Target, helix-turn-helix type 11 domain-containing protein: MVKKEVEGAIFKYIKDSSPRPVSTKEIAETLKIAWHTADRYCLKLQLQKKVGCFTIGKATAWYAAK

Starting antibody Fv, numbered sequentially along each chain: VH: QVQLQESGPGLVKPSETLSLTCTVSGGSVSNDDDDWGWIRQPPGKGLEWIGSILGGILIEYNPSLKSRVTISVDTSKNQFSLKMNSMTAADTAVYYCARSGDLDVDSGKPPYFGPYDYWGQGTLVTVSS VL: QSALTQPPSVSGAPGQRVAISCTGSSASIGPYNPVHWYQQLPRTAPKLLIYGNSDRFSGVPDRFSGSQSGTSASLVITGLQPEDEADYFCQSFDESLKSVVFGTGTKVTVL

Co-folded model of the target and the binder:
């Protein structure tokens, strides 16, 4: 599996969970990747304007843009 | 084939700023899947990651160096650069630029950073009065 | 101090097997923190040998192999050759330090 496929799987999971936003922890546990990996790809997707986020307590929740 | 070449001064005075540039050929610094890093090695010692930029947009730093390090990209010149403030003798090292491409990991999922499959030849930076 | 510890040196005669350990922690080596291995010949840049614990990089002989178990990883060189005399470094990402980390390095001497 290449890095591009990991990023794509993260984005697909966020999209498929719509309208429910998903936490970084949920993404990491579901896709069986490091929390840091999930966090960094979500931020990259946000910088590309593909996802948004908001904070619930200390956790970040991600959702598909548009 | 991707090639990387470091350039910059070999001598820096204490308290001054180091400025290095990595020129990339055979690939693009803005490639969405590539991670471009700076790594240093004090003479006779091990390797220390300074920071990396992923996809030309997401920059990460070694937290122990973050307060004095800036990495930037110039896509028009196909270059990425390192600035490190407040240099001391402890910063004397060979400085490498390196790329991590989109390698296929057969037994699992690739990490976000690395591995670094192409390296520049390195440039020695001496911090001395 | 390094997050990844390696023996300072190992040695073997030509044709023998040597193993290099890379010892980390649950933050640096585990199911989601793969280990990569680099060879550094004298006065040269490191070269990638093994990535993702066990995948050989292009052009690397199959006498180089890697594995990971628990919080440790191992690089094995079989059929040791004189040109294998070099420094070897492991690398991972440490979740506690939030940094790419390299091992302390191992000098392989061919006797």
């Amino acid at each position: 599996m290449v890095k591009k496929e990991v990023e794509g799987a993260i984005f697909k999971y966020i999209k498929d969970s719509s309208p429910r936003p998903v936490s970084t922890k949920e993404i990491a546990e579901t896709l069986k990747i490091a929390w840091h990996t999930a966090d960094r790809y979500c931020l990259k997707l946000q910088l590309q304007k593909k996802v948004g986020c908001f904070t619930i307590g200390k956790a970040t929740a991600w959702y598909a843009a548009k | 084939q991707v090639q990387l070449q470091e350039s910059g001064p070999g001598l820096v005075k204490p308290s001054e700023t180091l400025s290095l540039t990595c020129t990339v050929s055979g690939g693009s610094v803005s490639n969405d899947d590539d991670d471009w890093g700076w790594i240093r090695q004090p003479p006779g010692k091990g390797l220390e990651w300074i920071g990396s930029i992923l996809g030309g947009i997401l920059i990460e730093y070694n937290p122990s160096l973050k307060s004095r390090v800036t990495i930037s990209v110039d896509t028009s010149k196909n270059q990425f650069s390192l600035k490190m403030n407040s240099m001391t003798a402890a910063d004397t090292a060979v400085y490498y630029c390196a790329r991590s491409g989109d390698l296929d990991v057969d037994s699992g999922k690739p990490p976000y950073f690395g591995p670094y499959d192409y390296w520049g030849q390195g440039t020695l930076v001496t911090v001395s009065s | 101090q390094s997050a990844l510890t390696q023996p300072p040196s190992v040695s073997g005669a030509p044709g023998q097997r040597v193993a290099i350990s890379c010892t980390g922690s649950s933050a640096s080596i585990g199911p989601y923190n793969p280990v990569h291995w680099y060879q550094q010949l004298p006065r040269t840049a490191p070269k990638l040998l093994i990535y993702g614990n066990s995948d050989r990089f292009s052009g690397v002989p199959d006498r180089f192999s890697g594995s990971q178990s628990g919080t440790s990883a191992s690089l094995v060189i079989t059929g040791l050759q004189p040109e294998d005399e070099a420094d070897y470094f492991c690398q991972s990402f440490d979740e506690s330090l939030k940094s790419v980390v390299f091992g302390t390095g191992t000098k392989v001497t061919v006797l």

All structures and binding changes were computational predictions, not measurements.

## Step 1: heavy-chain P111R

Introduced into CDR-H3, heavy-chain P111R lowered the predicted affinity. The proline had only grazed target K3, and the variant could not be placed reliably. So slight a contact did not explain the loss, although proline's rigidity may have supported the loop. The starting design remained the baseline.

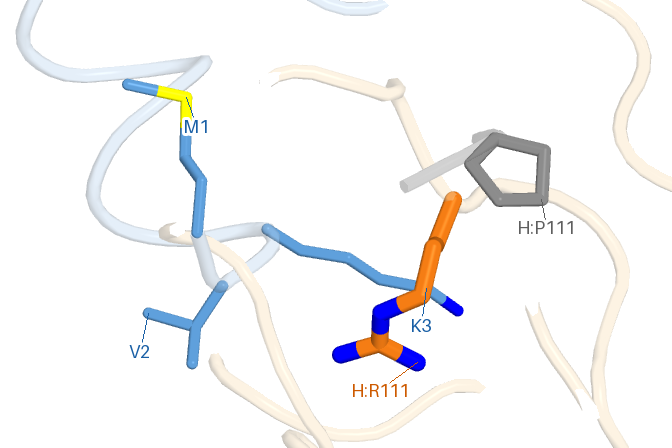
Heavy-chain P111R overlaid on the earlier pose, with the old side chain gray, the new one orange and target M1, V2 and K3 blue. Each close-up shows one of several predicted models, with close polar atoms joined by dashes; only those that persist from model to model count as bonds in the text.

## Step 2: light-chain E95Y

The light-chain E95Y variant was predicted to bind far more weakly and was discarded. The CDR-L3 glutamate had lain at the fringe of target A34 and H36, whereas tyrosine gave no dependable binding mode. Added bulk or lost charge may have been responsible.

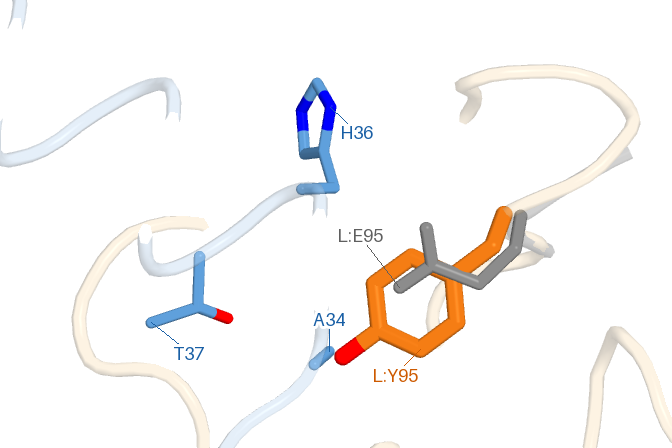
Light-chain E95Y overlaid on the earlier pose, near target A34, H36 and T37.

## Step 3: light-chain F93V

Light-chain F93V was classified as affinity-neutral in the predictions. Phenylalanine had rested against target H36, while valine made no persistent contact. Light-chain E95 gained a hydrogen bond to the H36 backbone and light-chain K98 packed against the same histidine, possibly compensating. The baseline was unchanged.

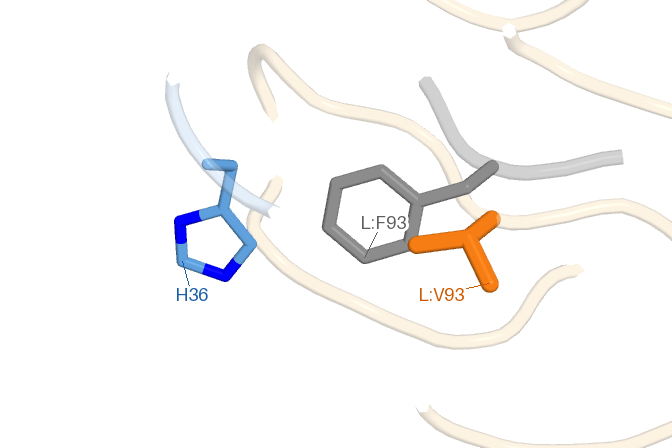
Light-chain F93V beside target H36.

## Step 4: heavy-chain D32E

Swapped into the baseline, heavy-chain D32E did not appreciably alter predicted binding and was not kept. The CDR-H1 aspartate had formed a salt bridge with target K44 and a hydrogen bond to Q48, close to the like-charged E7. Glutamate retained only its backbone hydrogen bond to K44, so lost attraction and relieved repulsion may have balanced.

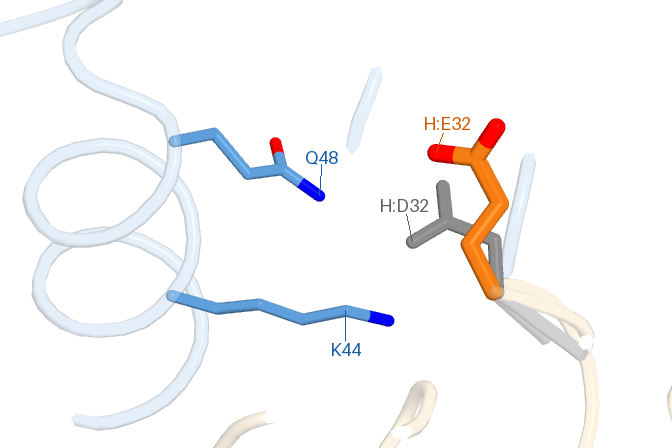
Heavy-chain D32E with target K44 and Q48.

## Step 5: heavy-chain L58Q+P110S

With heavy-chain L58Q+P110S in place, modelled binding was far weaker than for the baseline. L58 in CDR-H2 had packed against target R40, L43 and L47, and P110 in CDR-H3 against target M1, V2, K3 and V6. The variant lacked a reliable pose and was dropped. Polar replacements probably disrupted nonpolar packing, but their effects could not be separated.

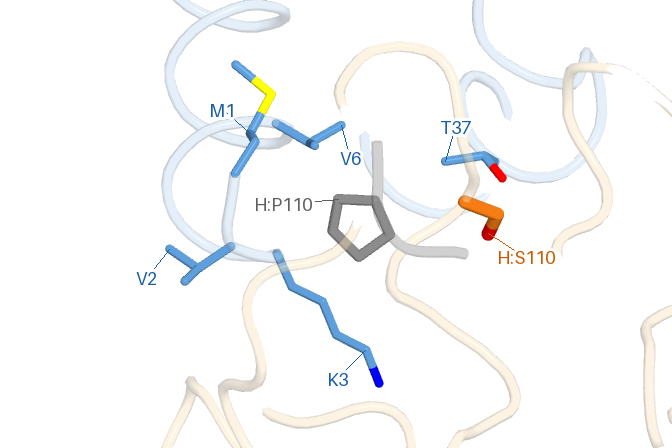
Heavy-chain P110S overlaid on the earlier pose, near target M1, V2, K3 and V6.

## Step 6: heavy-chain D32A

Introducing heavy-chain D32A conserved the predicted affinity, and the baseline stood. Like glutamate, alanine kept only the backbone hydrogen bond to target K44. This suggested that the aspartate side chain, despite its salt bridge, offered little net benefit.

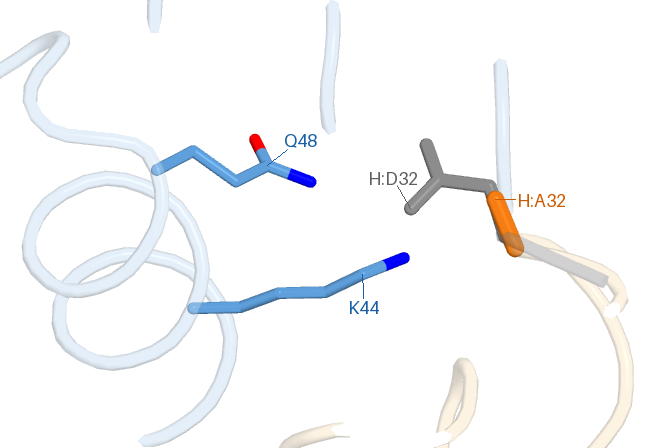
Heavy-chain D32A with target K44 and Q48.

## Step 7: light-chain Y32D

Overall, the light-chain Y32D variant was predicted to bind more strongly and became the baseline. The CDR-L1 tyrosine had covered target K32, I33 and A34, whereas aspartate touched only A34. Heavy-chain D32 also lost its salt bridge to target K44, its bond to Q48 and its proximity to E7. These contacts did not readily explain the gain, though negative charge near target K32 may have helped.

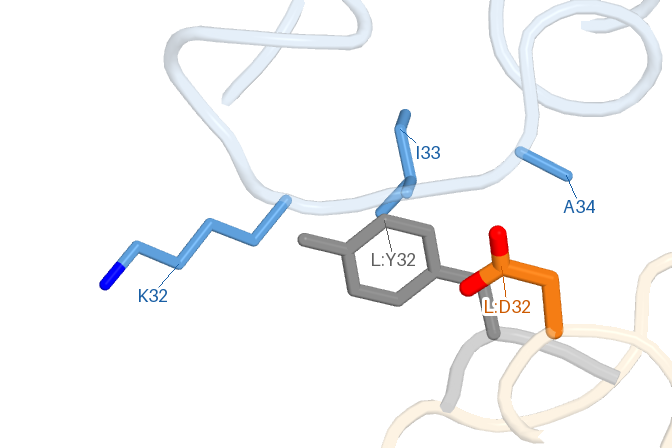
Light-chain Y32D beside target K32, I33 and A34.

## Step 8: heavy-chain K109W

Heavy-chain K109W was computed to be affinity-reducing and was rejected. The CDR-H3 lysine had contacted target M1 and I33 and hydrogen-bonded to the L31 backbone. Tryptophan lay against target K32 and I33, and its ring apparently did not make up for the lost bond and M1 contact.

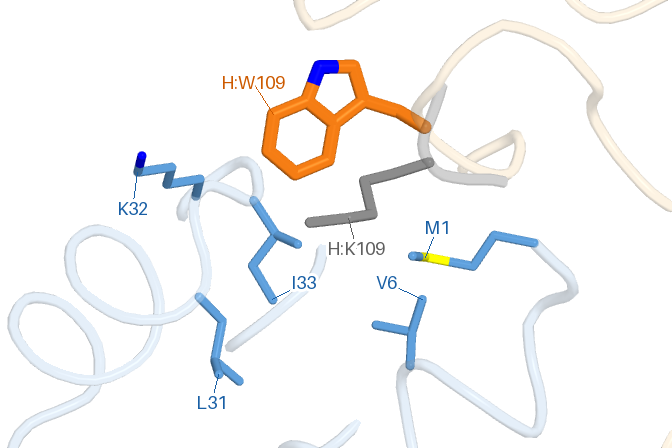
Heavy-chain K109W among target M1, L31, K32 and I33.

## Step 9: heavy-chain Y112N

Placed in the baseline, heavy-chain Y112N boosted predicted binding and was carried forward. The CDR-H3 tyrosine had packed against target R40 and Y41 and bonded to the R40 backbone. Asparagine instead nestled against target H36, T37 and R40, hydrogen-bonding to R40 and the H36 backbone. A compact amide seemed to suit this polar stretch of helix. Heavy-chain D32 regained its earlier contacts, while heavy-chain D35 and G114 lost theirs with target K3.

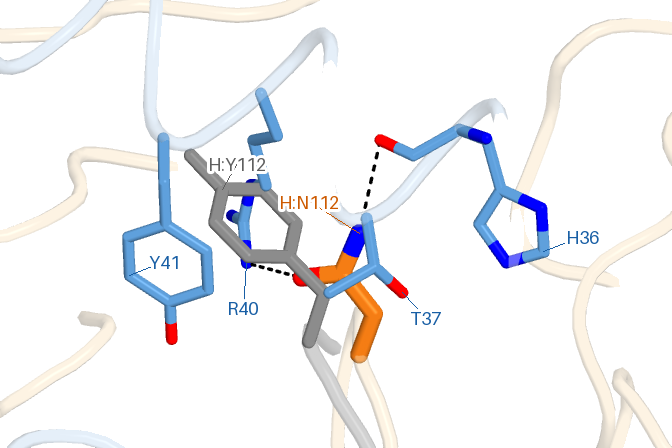
Heavy-chain Y112N with target H36, T37, R40 and Y41.

## Step 10: heavy-chain E60D+K109E

With heavy-chain E60D+K109E, predicted binding was stronger than for the baseline, and both were retained. The shorter D60 kept the salt bridge to target R40, which gained a hydrogen bond from heavy-chain S52. E109 extended its packing from target I33 to A34 and T37, accepting hydrogen bonds from T37 and the A34 backbone, as lysine's amine could not. Heavy-chain N112 stopped packing against target H36 and T37. Neither substitution was tested alone.

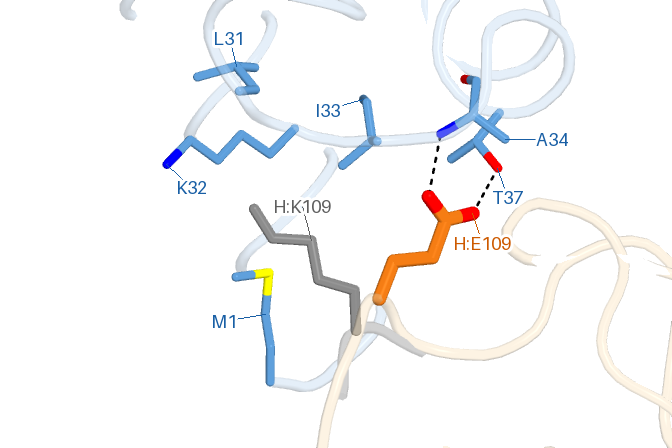
Heavy-chain K109E with target I33, A34 and T37.

## Step 11: heavy-chain D33N + light-chain F93Y

Introduced together, heavy-chain D33N + light-chain F93Y improved the predicted affinity and entered the baseline. N33 still rested on target K4 but replaced a like-charge encounter with E7 by a hydrogen bond. Y93 preserved the packing against target H36, whose backbone gained a bond from heavy-chain N112. Relief of repulsion was a plausible cause, but it was not isolated.

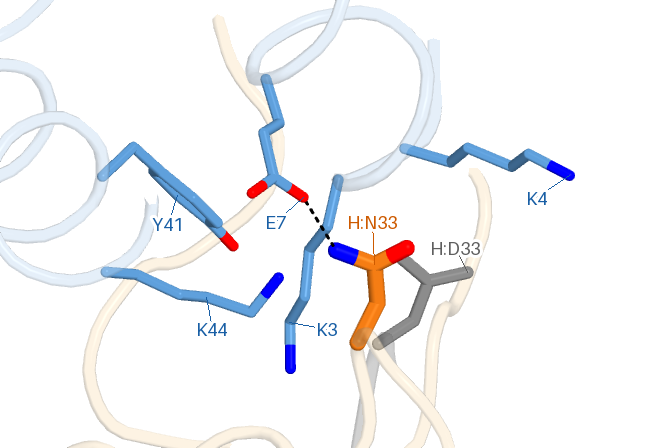
Heavy-chain D33N near target K4 and E7.

## Step 12: heavy-chain S52W+L103Q

The heavy-chain S52W+L103Q variant was expected to bind much more weakly and was set aside. S52 had hydrogen-bonded to target R40, while L103 had only brushed target M1 and V2. No trustworthy complex emerged. Tryptophan may have crowded the arginine's site, although the glutamine could also have contributed.

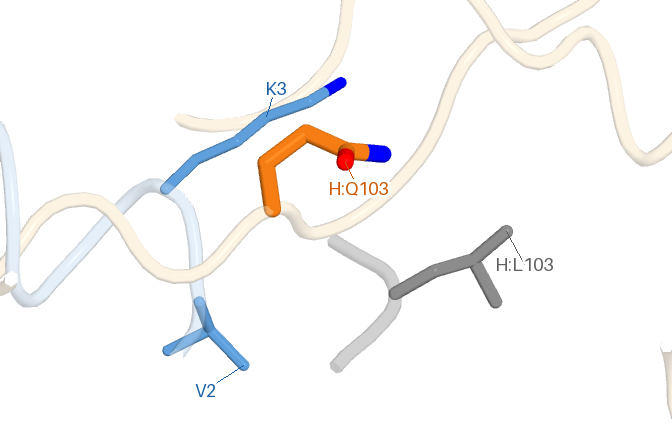
Heavy-chain L103Q overlaid on the earlier pose, near target V2 and K3.

## Step 13: heavy-chain L58K+F113I

Predictions classed heavy-chain L58K+F113I as strongly affinity-reducing, leaving the baseline unchanged. L58 had lain across target R40, L43, K44 and L47, and heavy-chain F113 against R40. The variant's placement was uncertain. As in step 5, a polar residue may have suited the leucine's site poorly, here adding positive charge beside basic residues, but a second substitution again prevented attribution.

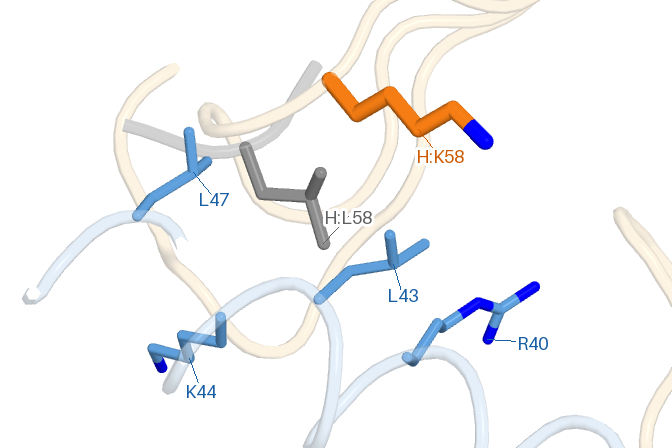
Heavy-chain L58K with target R40, L43, K44 and L47.

## Step 14: heavy-chain G101Y+D102I

Swapped into CDR-H3, heavy-chain G101Y+D102I severely impaired predicted binding and was discarded. The G101 backbone had bonded to target K3, while D102 had packed against target V2 and K3 and bonded to the K3 and K4 backbones. The variant had no well-defined pose. Isoleucine could not supply those side-chain bonds, and tyrosine may have distorted the loop.

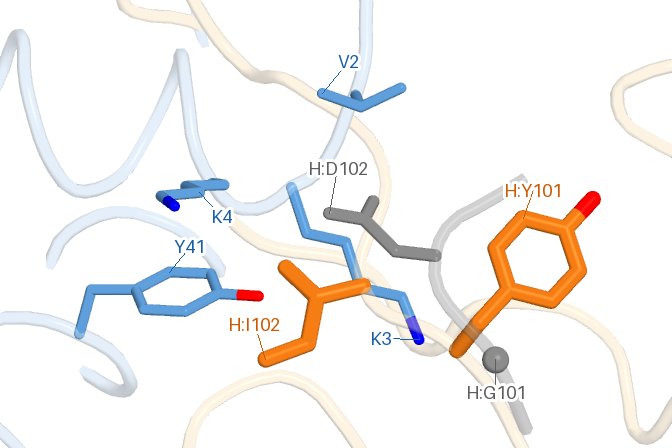
Heavy-chain G101Y+D102I overlaid on the earlier pose, near target V2, K3, K4 and Y41.

## Step 15: heavy-chain L54N

With heavy-chain L54N in place, computed binding was weaker than for the baseline, so leucine stayed. This CDR-H2 leucine had spanned target R40 and K44, whereas asparagine contacted only K44, adding a hydrogen bond. Heavy-chain D35 gained a salt bridge to target K3, but heavy-chain N33, S52 and L58 lost contacts with target E7, R40 and L43, respectively. The new polar interactions apparently did not offset these losses.

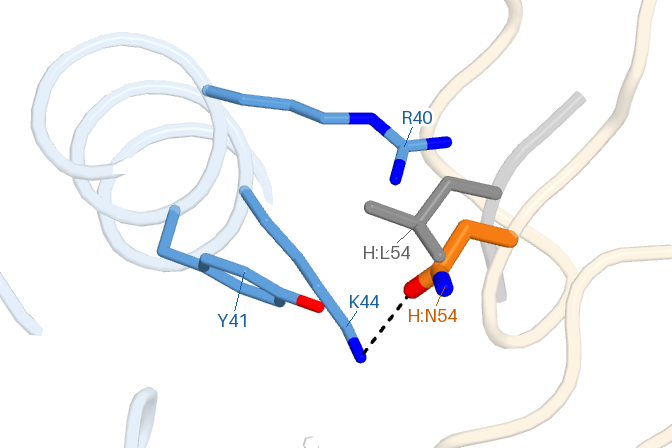
Heavy-chain L54N with target R40, Y41 and K44.

## Step 16: heavy-chain D60E+D102L

Introducing heavy-chain D60E+D102L greatly compromised the predicted affinity, and neither was kept. E60 lost the salt bridge to target R40 and scarcely reached L43. L102 still packed against target V2 and K3 but no longer bonded to the backbone, suggesting, with step 14, that packing alone was insufficient there. Heavy-chain N33, S52 and L58 also lost contacts with target E7, R40 and K44. Each substitution's share was unresolved.

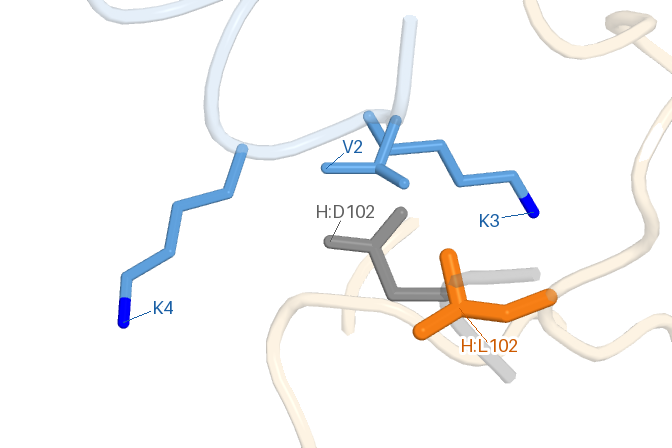
Heavy-chain D102L with target V2, K3 and K4.

## Step 17: heavy-chain L54A

The heavy-chain L54A variant was predicted to bind more weakly and was rejected. Alanine hardly reached target R40 and K44, and heavy-chain N33 and S52 again lost their hydrogen bonds. Together with L54N, this implied a need for a nonpolar side chain long enough to cover both basic residues' aliphatic stems.

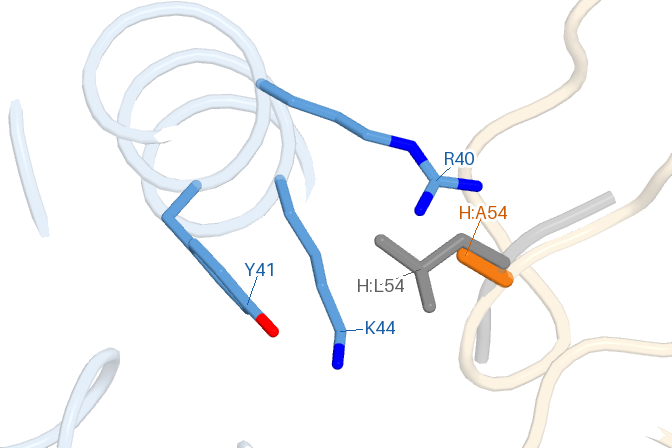
Heavy-chain L54A with target R40, Y41 and K44.

## Step 18: light-chain Y93V

Light-chain Y93V was modelled as affinity-reducing and was not adopted. Valine, like tyrosine, contacted target H36. Heavy-chain L54 gained packing against target Y41, but heavy-chain N33 lost its bond to target E7. Since valine had been neutral in step 3, its cost may have reflected the changed background or the loss of tyrosine's hydroxyl.

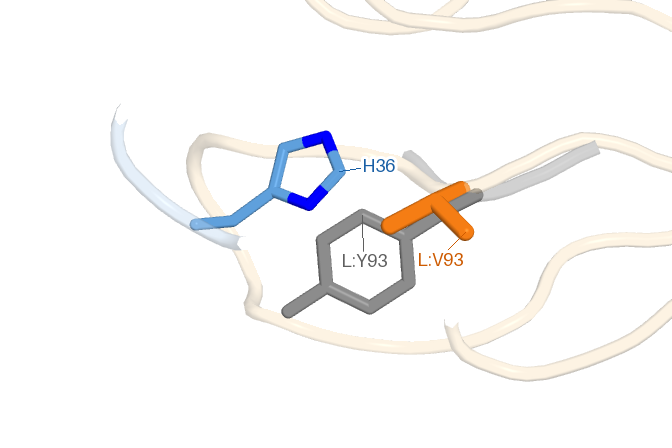
Light-chain Y93V beside target H36.

## Final design and target preferences

The best design carried heavy-chain D33N+E60D+K109E+Y112N and light-chain Y32D+F93Y. Its interface was confidently modelled, and its predicted binding far exceeded that of the starting design.

Final sequence: VH: QVQLQESGPGLVKPSETLSLTCTVSGGSVSNDNDDWGWIRQPPGKGLEWIGSILGGILIDYNPSLKSRVTISVDTSKNQFSLKMNSMTAADTAVYYCARSGDLDVDSGEPPNFGPYDYWGQGTLVTVSS VL: QSALTQPPSVSGAPGQRVAISCTGSSASIGPDNPVHWYQQLPRTAPKLLIYGNSDRFSGVPDRFSGSQSGTSASLVITGLQPEDEADYFCQSYDESLKSVVFGTGTKVTVL

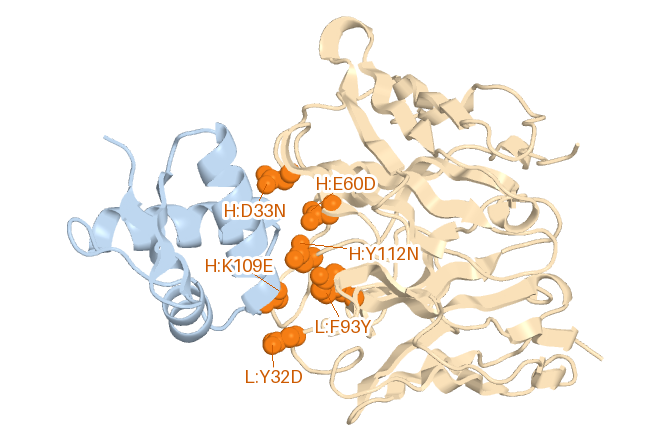
The final complex, with the target pale blue, the binder pale orange and the substituted side chains as orange spheres.

The predictions favored leucines at heavy-chain 54 and 58 against the target helix spanning R40 to L47, with compact polar partners for R40 at heavy-chain S52, D60 and N112. At the target's N-terminus, they favored heavy-chain G101, a hydrogen-bonding D102 and prolines at 110 and 111. Around target K32 to T37, they favored acidic residues at light-chain 32 and heavy-chain 109, along with light-chain Y93 and E95. A neutral amide at heavy-chain 33 appeared to suit target E7, whereas heavy-chain 32 tolerated change.

The predictions argued against polar or small replacements for the leucines, hydrophobic replacements for heavy-chain D102, and bulky aromatics at heavy-chain 52, 101 and 109 or light-chain 95. Preferences drawn only from paired substitutions remained tentative.